Mutations in a minibinder against a bacterial PIN domain nuclease

The starting design was a 63-residue minibinder that lay against a PIN domain nuclease through its first and third helices.

Target sequence: MKYLFDTHVMLWFLEDSDELSKRAKQILKNGEHELFWSAASYWELTVKLSLGKLKLQKGWQGLLEQEKKVNRIVDLPIYERHCEPHVTLPWIHRDPFDRLLICQAISEKLILLTKDETIRQYPVKTAW

Starting design: MKSINEIFNEFLKEFLELAKEAGGDKEKLKKLAKKLVEKYKDIIGGPIAEFMAESVYYKKFEN

Predicted structure:
Amino acid sequence: MKYLFDTHVMLWFLEDSDELSKRAKQILKNGEHELFWSAASYWELTVKLSLGKLKLQKGWQGLLEQEKKVNRIVDLPIYERHCEPHVTLPWIHRDPFDRLLICQAISEKLILLTKDETIRQYPVKTAW
Amino acid sequence: MKSINEIFNEFLKEFLELAKEAGGDKEKLKKLAKKLVEKYKDIIGGPIAEFMAESVYYKKFEN
């Protein structure tokens, strides 16, 4: 199974947070799945940090890189083809970070690991 | 060649400087941001540069 997950899921995973469902924790820790984390989510992280909407401990960049290696999390670049599904994507909500992740998941045939009920209304596979 | 993370950080820094220049005038910021998108369009592609500008604007002013 190939999973894509967003910034919140990554942060909850790094913190071993109870915000992760039992199934989500299993998916992230199970070595049999392919795990992807988007450059769009890294961009969201840096934007939130710059605006003061998120605070992370000192050394967060090194921790993130280490956890990606340990858990075999693959960086997913943003390609122009990932933007193409946006042309026909319904306007269910306005969050441009969510909408791009949905488009990437459609384009690359990934399952979005999300608890967001709004995202489930889009033509994309989800799990939680 | 610059990494994607270096490009992101430069874009973000430039966008936030334009936001300060605009002084809260959203229409002025939209015009300045279009010039920023044109600058980066040949580096990362037009759709990606548009996404970056829209997403920073969204996070700063809408959520």
């Amino acid at each position: 199974m190939k999973y894509l997950f967003d910034t919140h899921v990554m942060l909850w995973f790094l913190e071993d947070s109870d915000e992760l469902s039992k199934r989500a924790k299993q998916i992230l820790k199970n070595g049999e799945h392919e795990l992807f984390w988007s450059a769009a989510s890294y961009w969201e992280l840096t934007v939130k940090l710059s605006l003061g909407k998120l605070k992370l401990q000192k050394g967060w960049q090194g921790l993130l890189e280490q956890e990606k290696k340990v858990n075999r999390i693959v960086d997913l670049p943003i390609y122009e083809r990932h933007c193409e599904p946006h042309v026909t994507l319904p306007w269910i909500h306005r969050d441009p970070f969510d909408r791009l992740l949905i488009c990437q998941a459609i384009s690359e045939k990934l399952i979005l690991l999300t608890k967001d009920e709004t995202i489930r209304q889009y033509p994309v596979k989800t799990a939680w | 060649m610059k990494s994607i993370n270096e490009i992101f950080n430069e874009f973000l820094k430039e966008f936030l400087e334009l936001a300060k220049e605009a002084g809260g005038d959203k229409e002025k910021l939209k015009k300045l941001a279009k010039k920023l998108v044109e600058k980066y369009k040949d580096i990362i592609g037009g759709p990606i540069a548009e996404f970056m500008a829209e997403s920073v604007y969204y996070k700063k002013f809408e959520n």

Binder residues F8, F11, L12, F51, M52, S55 and V56 surrounded target W43, while the end of helix 3 reached target loops at K53 and R94. All structures and outcomes described here were predicted by computation, and none was measured. Each variant was made from, and compared with, the best design so far. Residues belong to the binder unless labelled as the target's.

1. N5->F + S55->K + K60->N. N5 had rested on target Y42 and K60 on target L51, while S55 hydrogen-bonded to target W43 beside P96 and F97. The result was a large predicted loss, and the binder could not be placed reliably. A long, charged lysine may not have fitted the serine's niche, although the other mutations could have contributed.

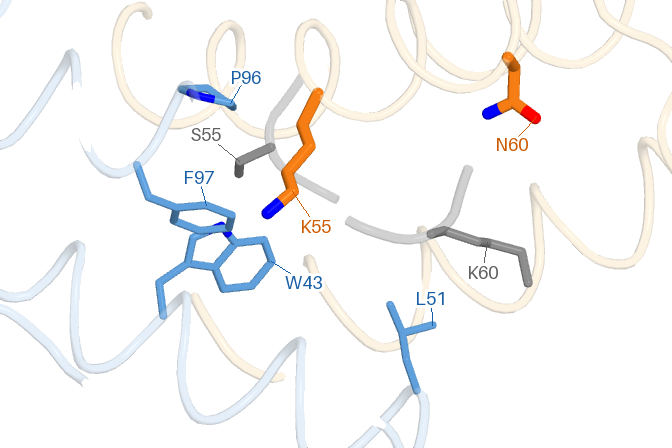
S55->K and K60->N near target W43, L51, P96 and F97, with the variant laid onto the earlier pose (old side chains gray, new ones orange, target residues blue). Only one of the repeated predictions is pictured each time, with dashes for its possible hydrogen bonds; only those that persist from model to model count as bonds in the text.

2. L16->M + I48->L. L16 had grazed target S50 and L51, and I48 had lain against target I78. This variant gave a predicted loss. M16 reached target L51, L48 stayed against target I78, and neighboring residues added contacts, so the interface offered no clear explanation.

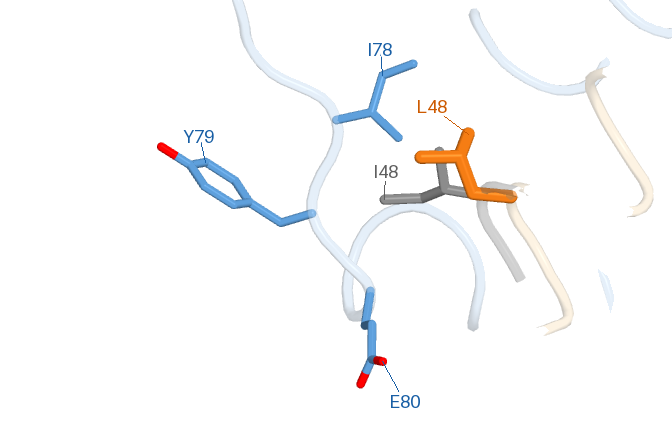
I48->L beside target I78, Y79 and E80.

3. E54->D + K59->E. E54 had only brushed target P96. K59 had lain among target V47, K48, L51, K53 and F97, close to the like charge of target K48. A large predicted gain followed, and both mutations were carried forward. D54 formed a salt bridge with target R94, and E59 formed one with target K53 while keeping the backbone hydrogen bond there. Acids probably suited these basic surroundings, though the share of each mutation was unknown.

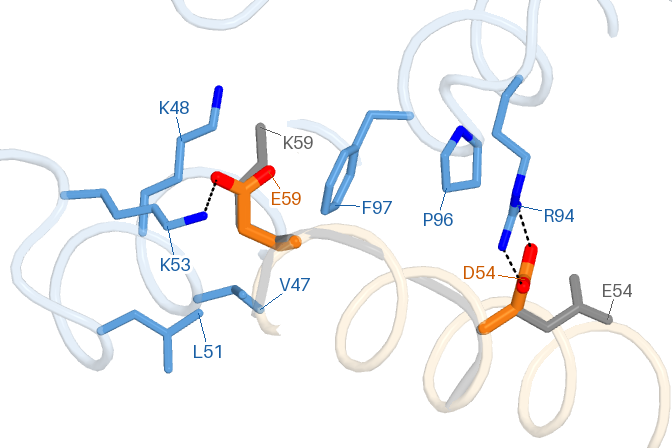
K59->E and E54->D with target K48, K53 and R94.

4. L12->F + E62->D. L12 had sat against target W43, V47 and S50, and E62 had paired with target R94. The pair produced a large predicted loss. F12 kept its partners and added target L51, but the shorter D62 lost the salt bridge. F8 also left target A39, suggesting that the bulky ring had shifted helix 1.

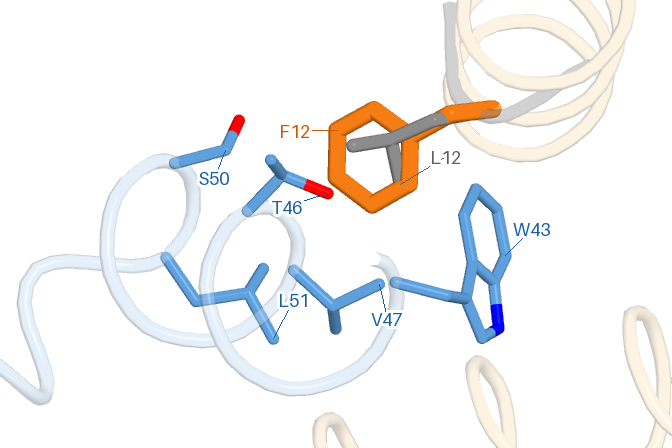
L12->F against target W43, V47, S50 and L51.

5. F11->M + L12->H. F11 had been at the fringe of target W43, with L12 against target W43, V47 and S50. Here the predicted loss was large. M11 remained peripheral, and H12 added a hydrogen bond to target S50. That bond may not have repaid the cost of placing a polar ring on a mostly nonpolar patch.

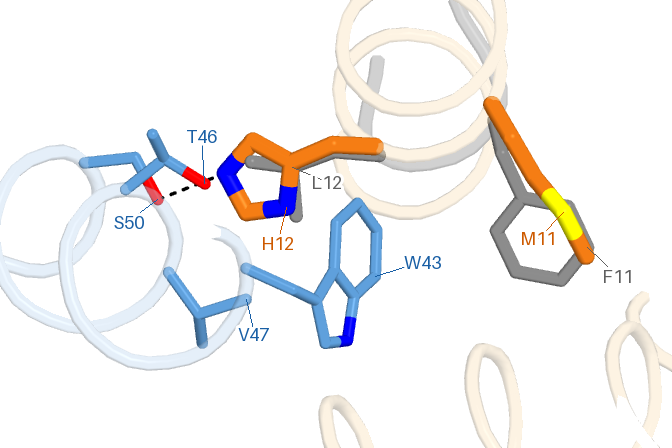
L12->H and F11->M near target W43, V47 and S50.

6. V56->I + E59->Y. V56 had touched target W43, and E59 had held the salt bridge and backbone hydrogen bond to target K53. The outcome was a large predicted loss. I56 still met target W43. Y59 hydrogen-bonded to target E44 and K48 but gave up both polar links to target K53, which suggested that a negative charge mattered more than added contact.

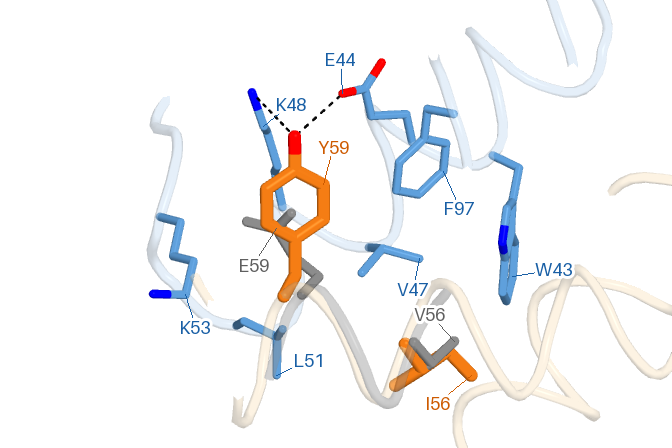
E59->Y and V56->I with target W43, E44, K48 and K53.

7. I48->L + F51->L. I48 had contacted target I78 and Y79, and F51 had filled a pocket formed by target A40, W43, P96, F97 and L100. Together they brought a large predicted loss. L48 kept only target I78, and L51 only target L100. Leucine probably left the pocket underfilled, although I48->L had also appeared in the unfavorable variant 2.

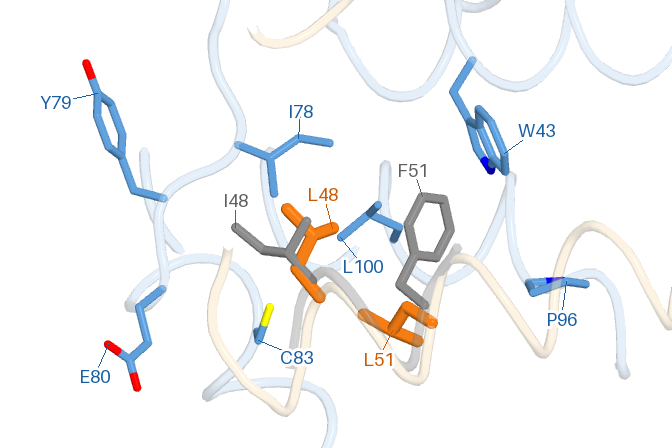
F51->L and I48->L with target W43, I78, P96 and L100.

8. L12->Y + I48->V. L12 had covered target W43, V47 and S50, and I48 target I78 and Y79. A large loss was predicted. Y12 hydrogen-bonded to target S50 but left V47, and V48 no longer reached target Y79. As in variant 4, F8 came away from target A39, consistent with a ring at position 12 being too bulky.

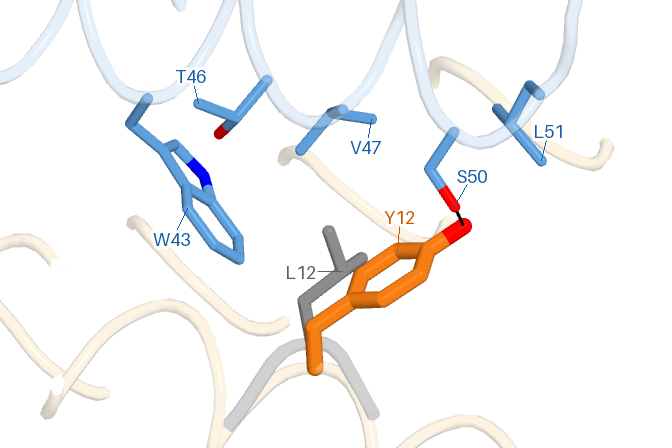
L12->Y beside target W43, V47 and S50.

9. P47->E + I48->Y + E62->Q. P47 had rested on target E80 and C83, I48 had met target I78 and Y79, and E62 had paired with target R94. The predicted loss was large, with no dependable binding arrangement. Repulsion between E47 and target E80, or crowding by Y48, might have been responsible.

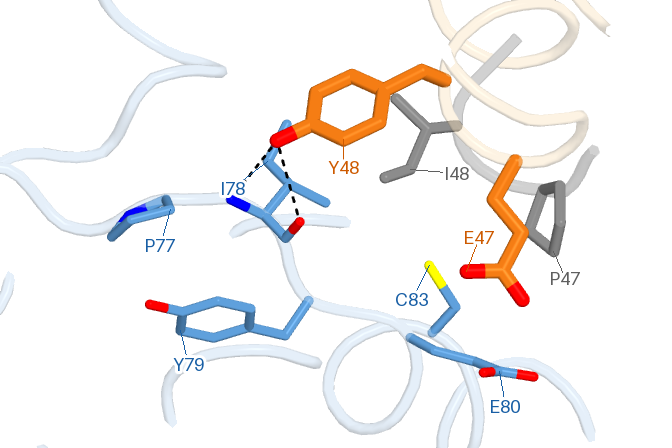
I48->Y and P47->E near target I78, Y79, E80 and C83.

10. G45->Y + S55->I. G45, in the loop before helix 3, had skimmed target E80, and S55 had hydrogen-bonded to target W43. These mutations led to a large predicted loss and an uncertain placement. Isoleucine, like lysine in variant 1, was larger than serine and lacked its hydroxyl. Replacing the glycine may also have strained the loop.

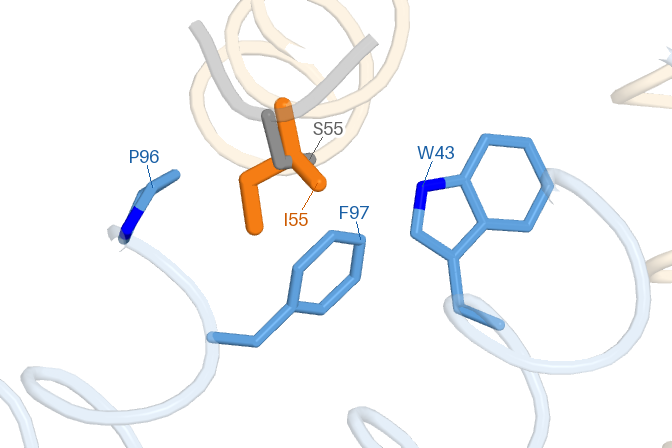
S55->I among target W43, P96 and F97.

11. N5->K + G46->L. N5 had leaned on target Y42, and G46 had made marginal contact with target E80. The variant showed a predicted gain and became the best design so far. K5 stayed against target Y42 and added a salt bridge to target E65, the likeliest source of the gain. L46 remained marginal, though leucine might have steadied the start of helix 3.

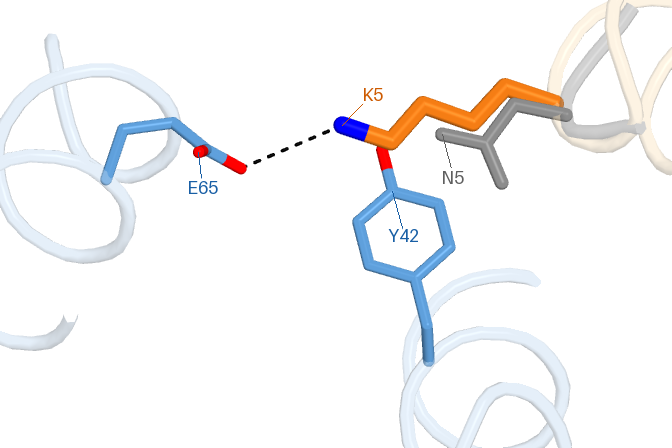
N5->K with target Y42 and E65.

12. L12->V + L16->G + Y58->H. L12 had spanned target W43, T46, V47 and S50, L16 had grazed target S50 and L51, and Y58 had covered target R94, D95 and P96. This combination caused a large predicted loss. V12 fell short of target T46 and V47, G16 made no consistent contact, and H58 left target R94. The K5 salt bridge also disappeared. Smaller side chains probably loosened the interface, and glycine may have weakened helix 1.

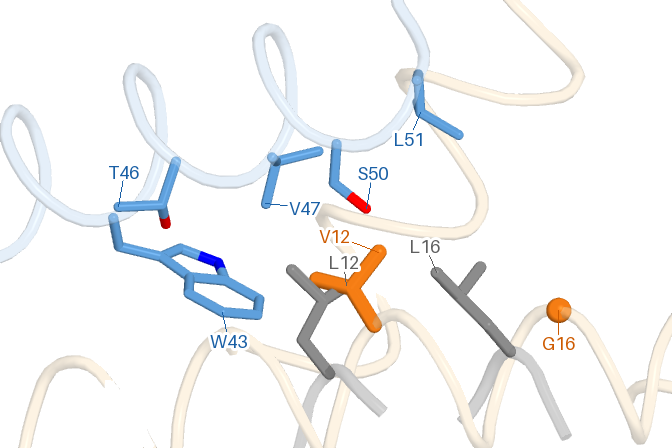
L12->V and L16->G near target W43, T46, V47, S50 and L51.

13. L12->I + M52->L + E62->P. L12 had lain across target W43, T46, V47 and S50, M52 had touched target W43, and E62 had paired with target R94. The prediction was essentially unchanged, and the variant was not kept. I12 and L52 preserved their contacts, as might be expected of similar-sized aliphatic residues. P62 left the interface and the D54 salt bridge also lapsed, so pairing with target R94 appeared dispensable here.

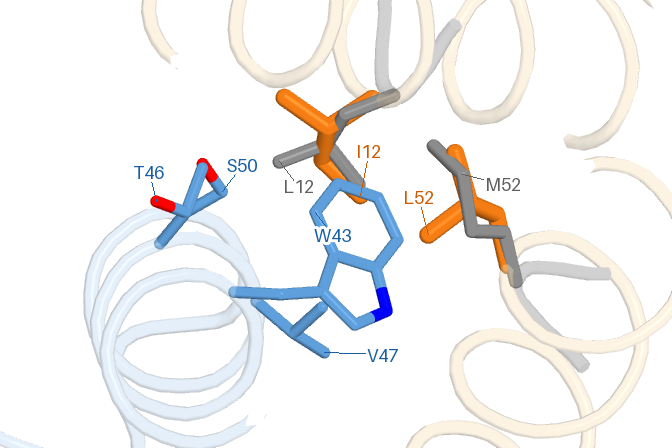
L12->I and M52->L with target W43, T46, V47 and S50.

14. G45->D + Y58->E. G45 had lain at the edge of target E80, and Y58 across target R94, D95 and P96. The variant incurred a large predicted loss. D45 put a like charge beside target E80. E58 paired with target R94, but D54 and E62 lost their bridges to it. Given variant 13, the missing aromatic ring or the altered loop seemed likelier causes than the lost bridges.

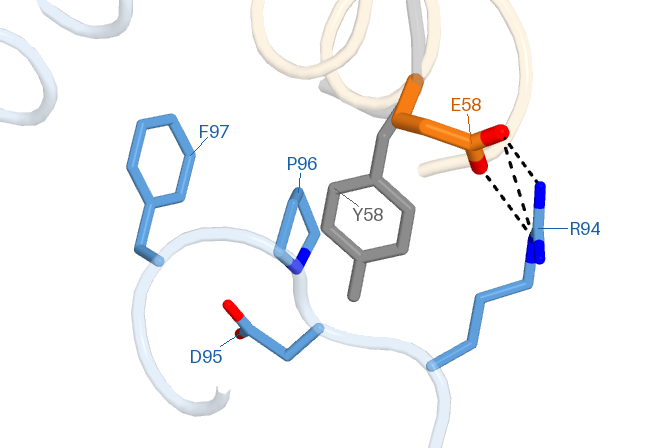
Y58->E beside target R94, D95 and P96.

15. K5->E + F8->P + I48->L. K5 had contacted target Y42 and E65, F8 target A39, Y42 and W43, and I48 target I78. The calculation returned a large predicted loss. E5 disengaged, plausibly repelled by target E65, while L48 stayed against target I78. P8 touched only target W43, and proline probably distorted helix 1.

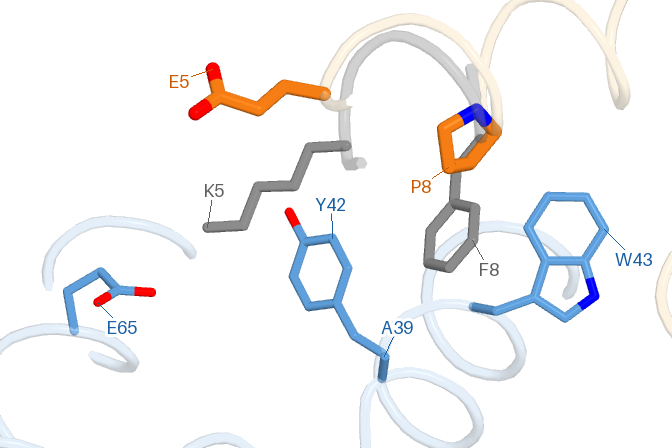
F8->P and K5->E near target A39, Y42, W43 and E65.

16. F51->K + M52->F + E59->R. F51 had occupied the pocket beside target W43, M52 had touched that tryptophan, and E59 had paired with target K53. A large predicted loss resulted, and the binder's position was unresolved. Likely causes were a charge in the nonpolar pocket and a positive residue returned to the vicinity of target K48 and K53.

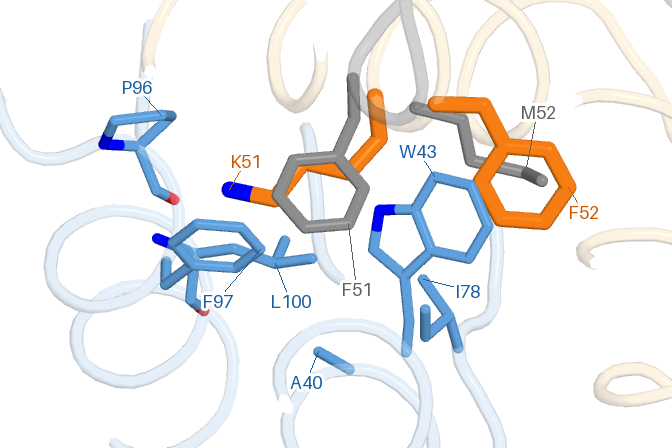
F51->K and M52->F near target A40, W43, P96, F97 and L100, with the variant laid onto the earlier pose.

17. I4->E + F8->L + M52->L. I4 had made no consistent contact, F8 had met target A39, Y42 and W43, and M52 had touched target W43. This set yielded a predicted gain and was kept. E4 settled against target A39 and P77 and hydrogen-bonded to the backbone of target I78. L8 and L52 touched only target W43, and N9 gained a hydrogen bond to target Y42. The smaller L8 may have let helix 1 reseat, although no mutation was tested alone.

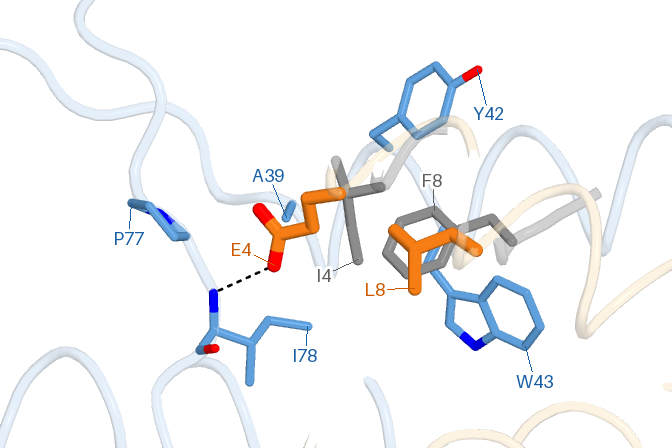
F8->L and I4->E with target A39, Y42, W43, P77 and I78.

Variant 17 was the best design overall, with a confidently modelled interface and a large predicted gain over the start. It carried I4->E + N5->K + F8->L + G46->L + M52->L + E54->D + K59->E.

Final design: MKSEKEILNEFLKEFLELAKEAGGDKEKLKKLAKKLVEKYKDIIGLPIAEFLADSVYYEKFEN

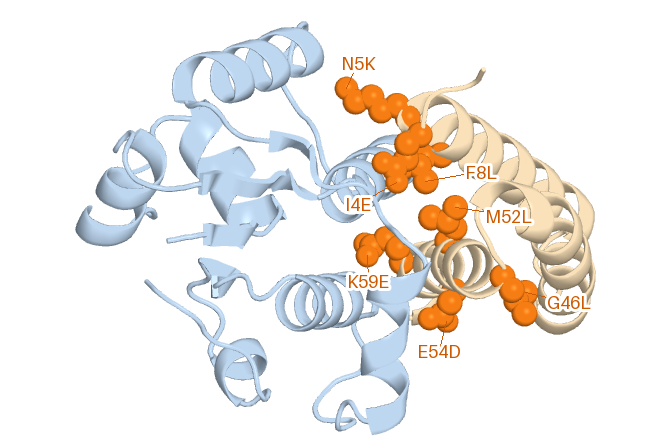
The whole final complex, with the target pale blue, the binder pale orange and side chains that differ from the start as orange spheres.

The predictions favored a nonpolar core around target W43: phenylalanine at binder position 51, leucine or isoleucine at 12, and nonpolar residues at 8, 52 and 56, with a small hydrogen-bonding serine at 55. They also favored keeping P47 and I48 against target I78 to C83, and Y58 over target R94 to P96. At the rim, the preferred designs had glutamate at 59 for target K53, lysine at 5 for target E65, and glutamate at 4 for the backbone of target I78. Acids at 54 and 62 paired with target R94 but seemed less essential.

Because mutations always came in groups, these preferences remained inferences. The predictions argued against rings at position 12, larger residues at 55, a smaller or charged residue at 51, proline or glycine within helix 1, positive charge near target K48 and K53, and acids at positions 5, 45 and 47, near target E65 and E80.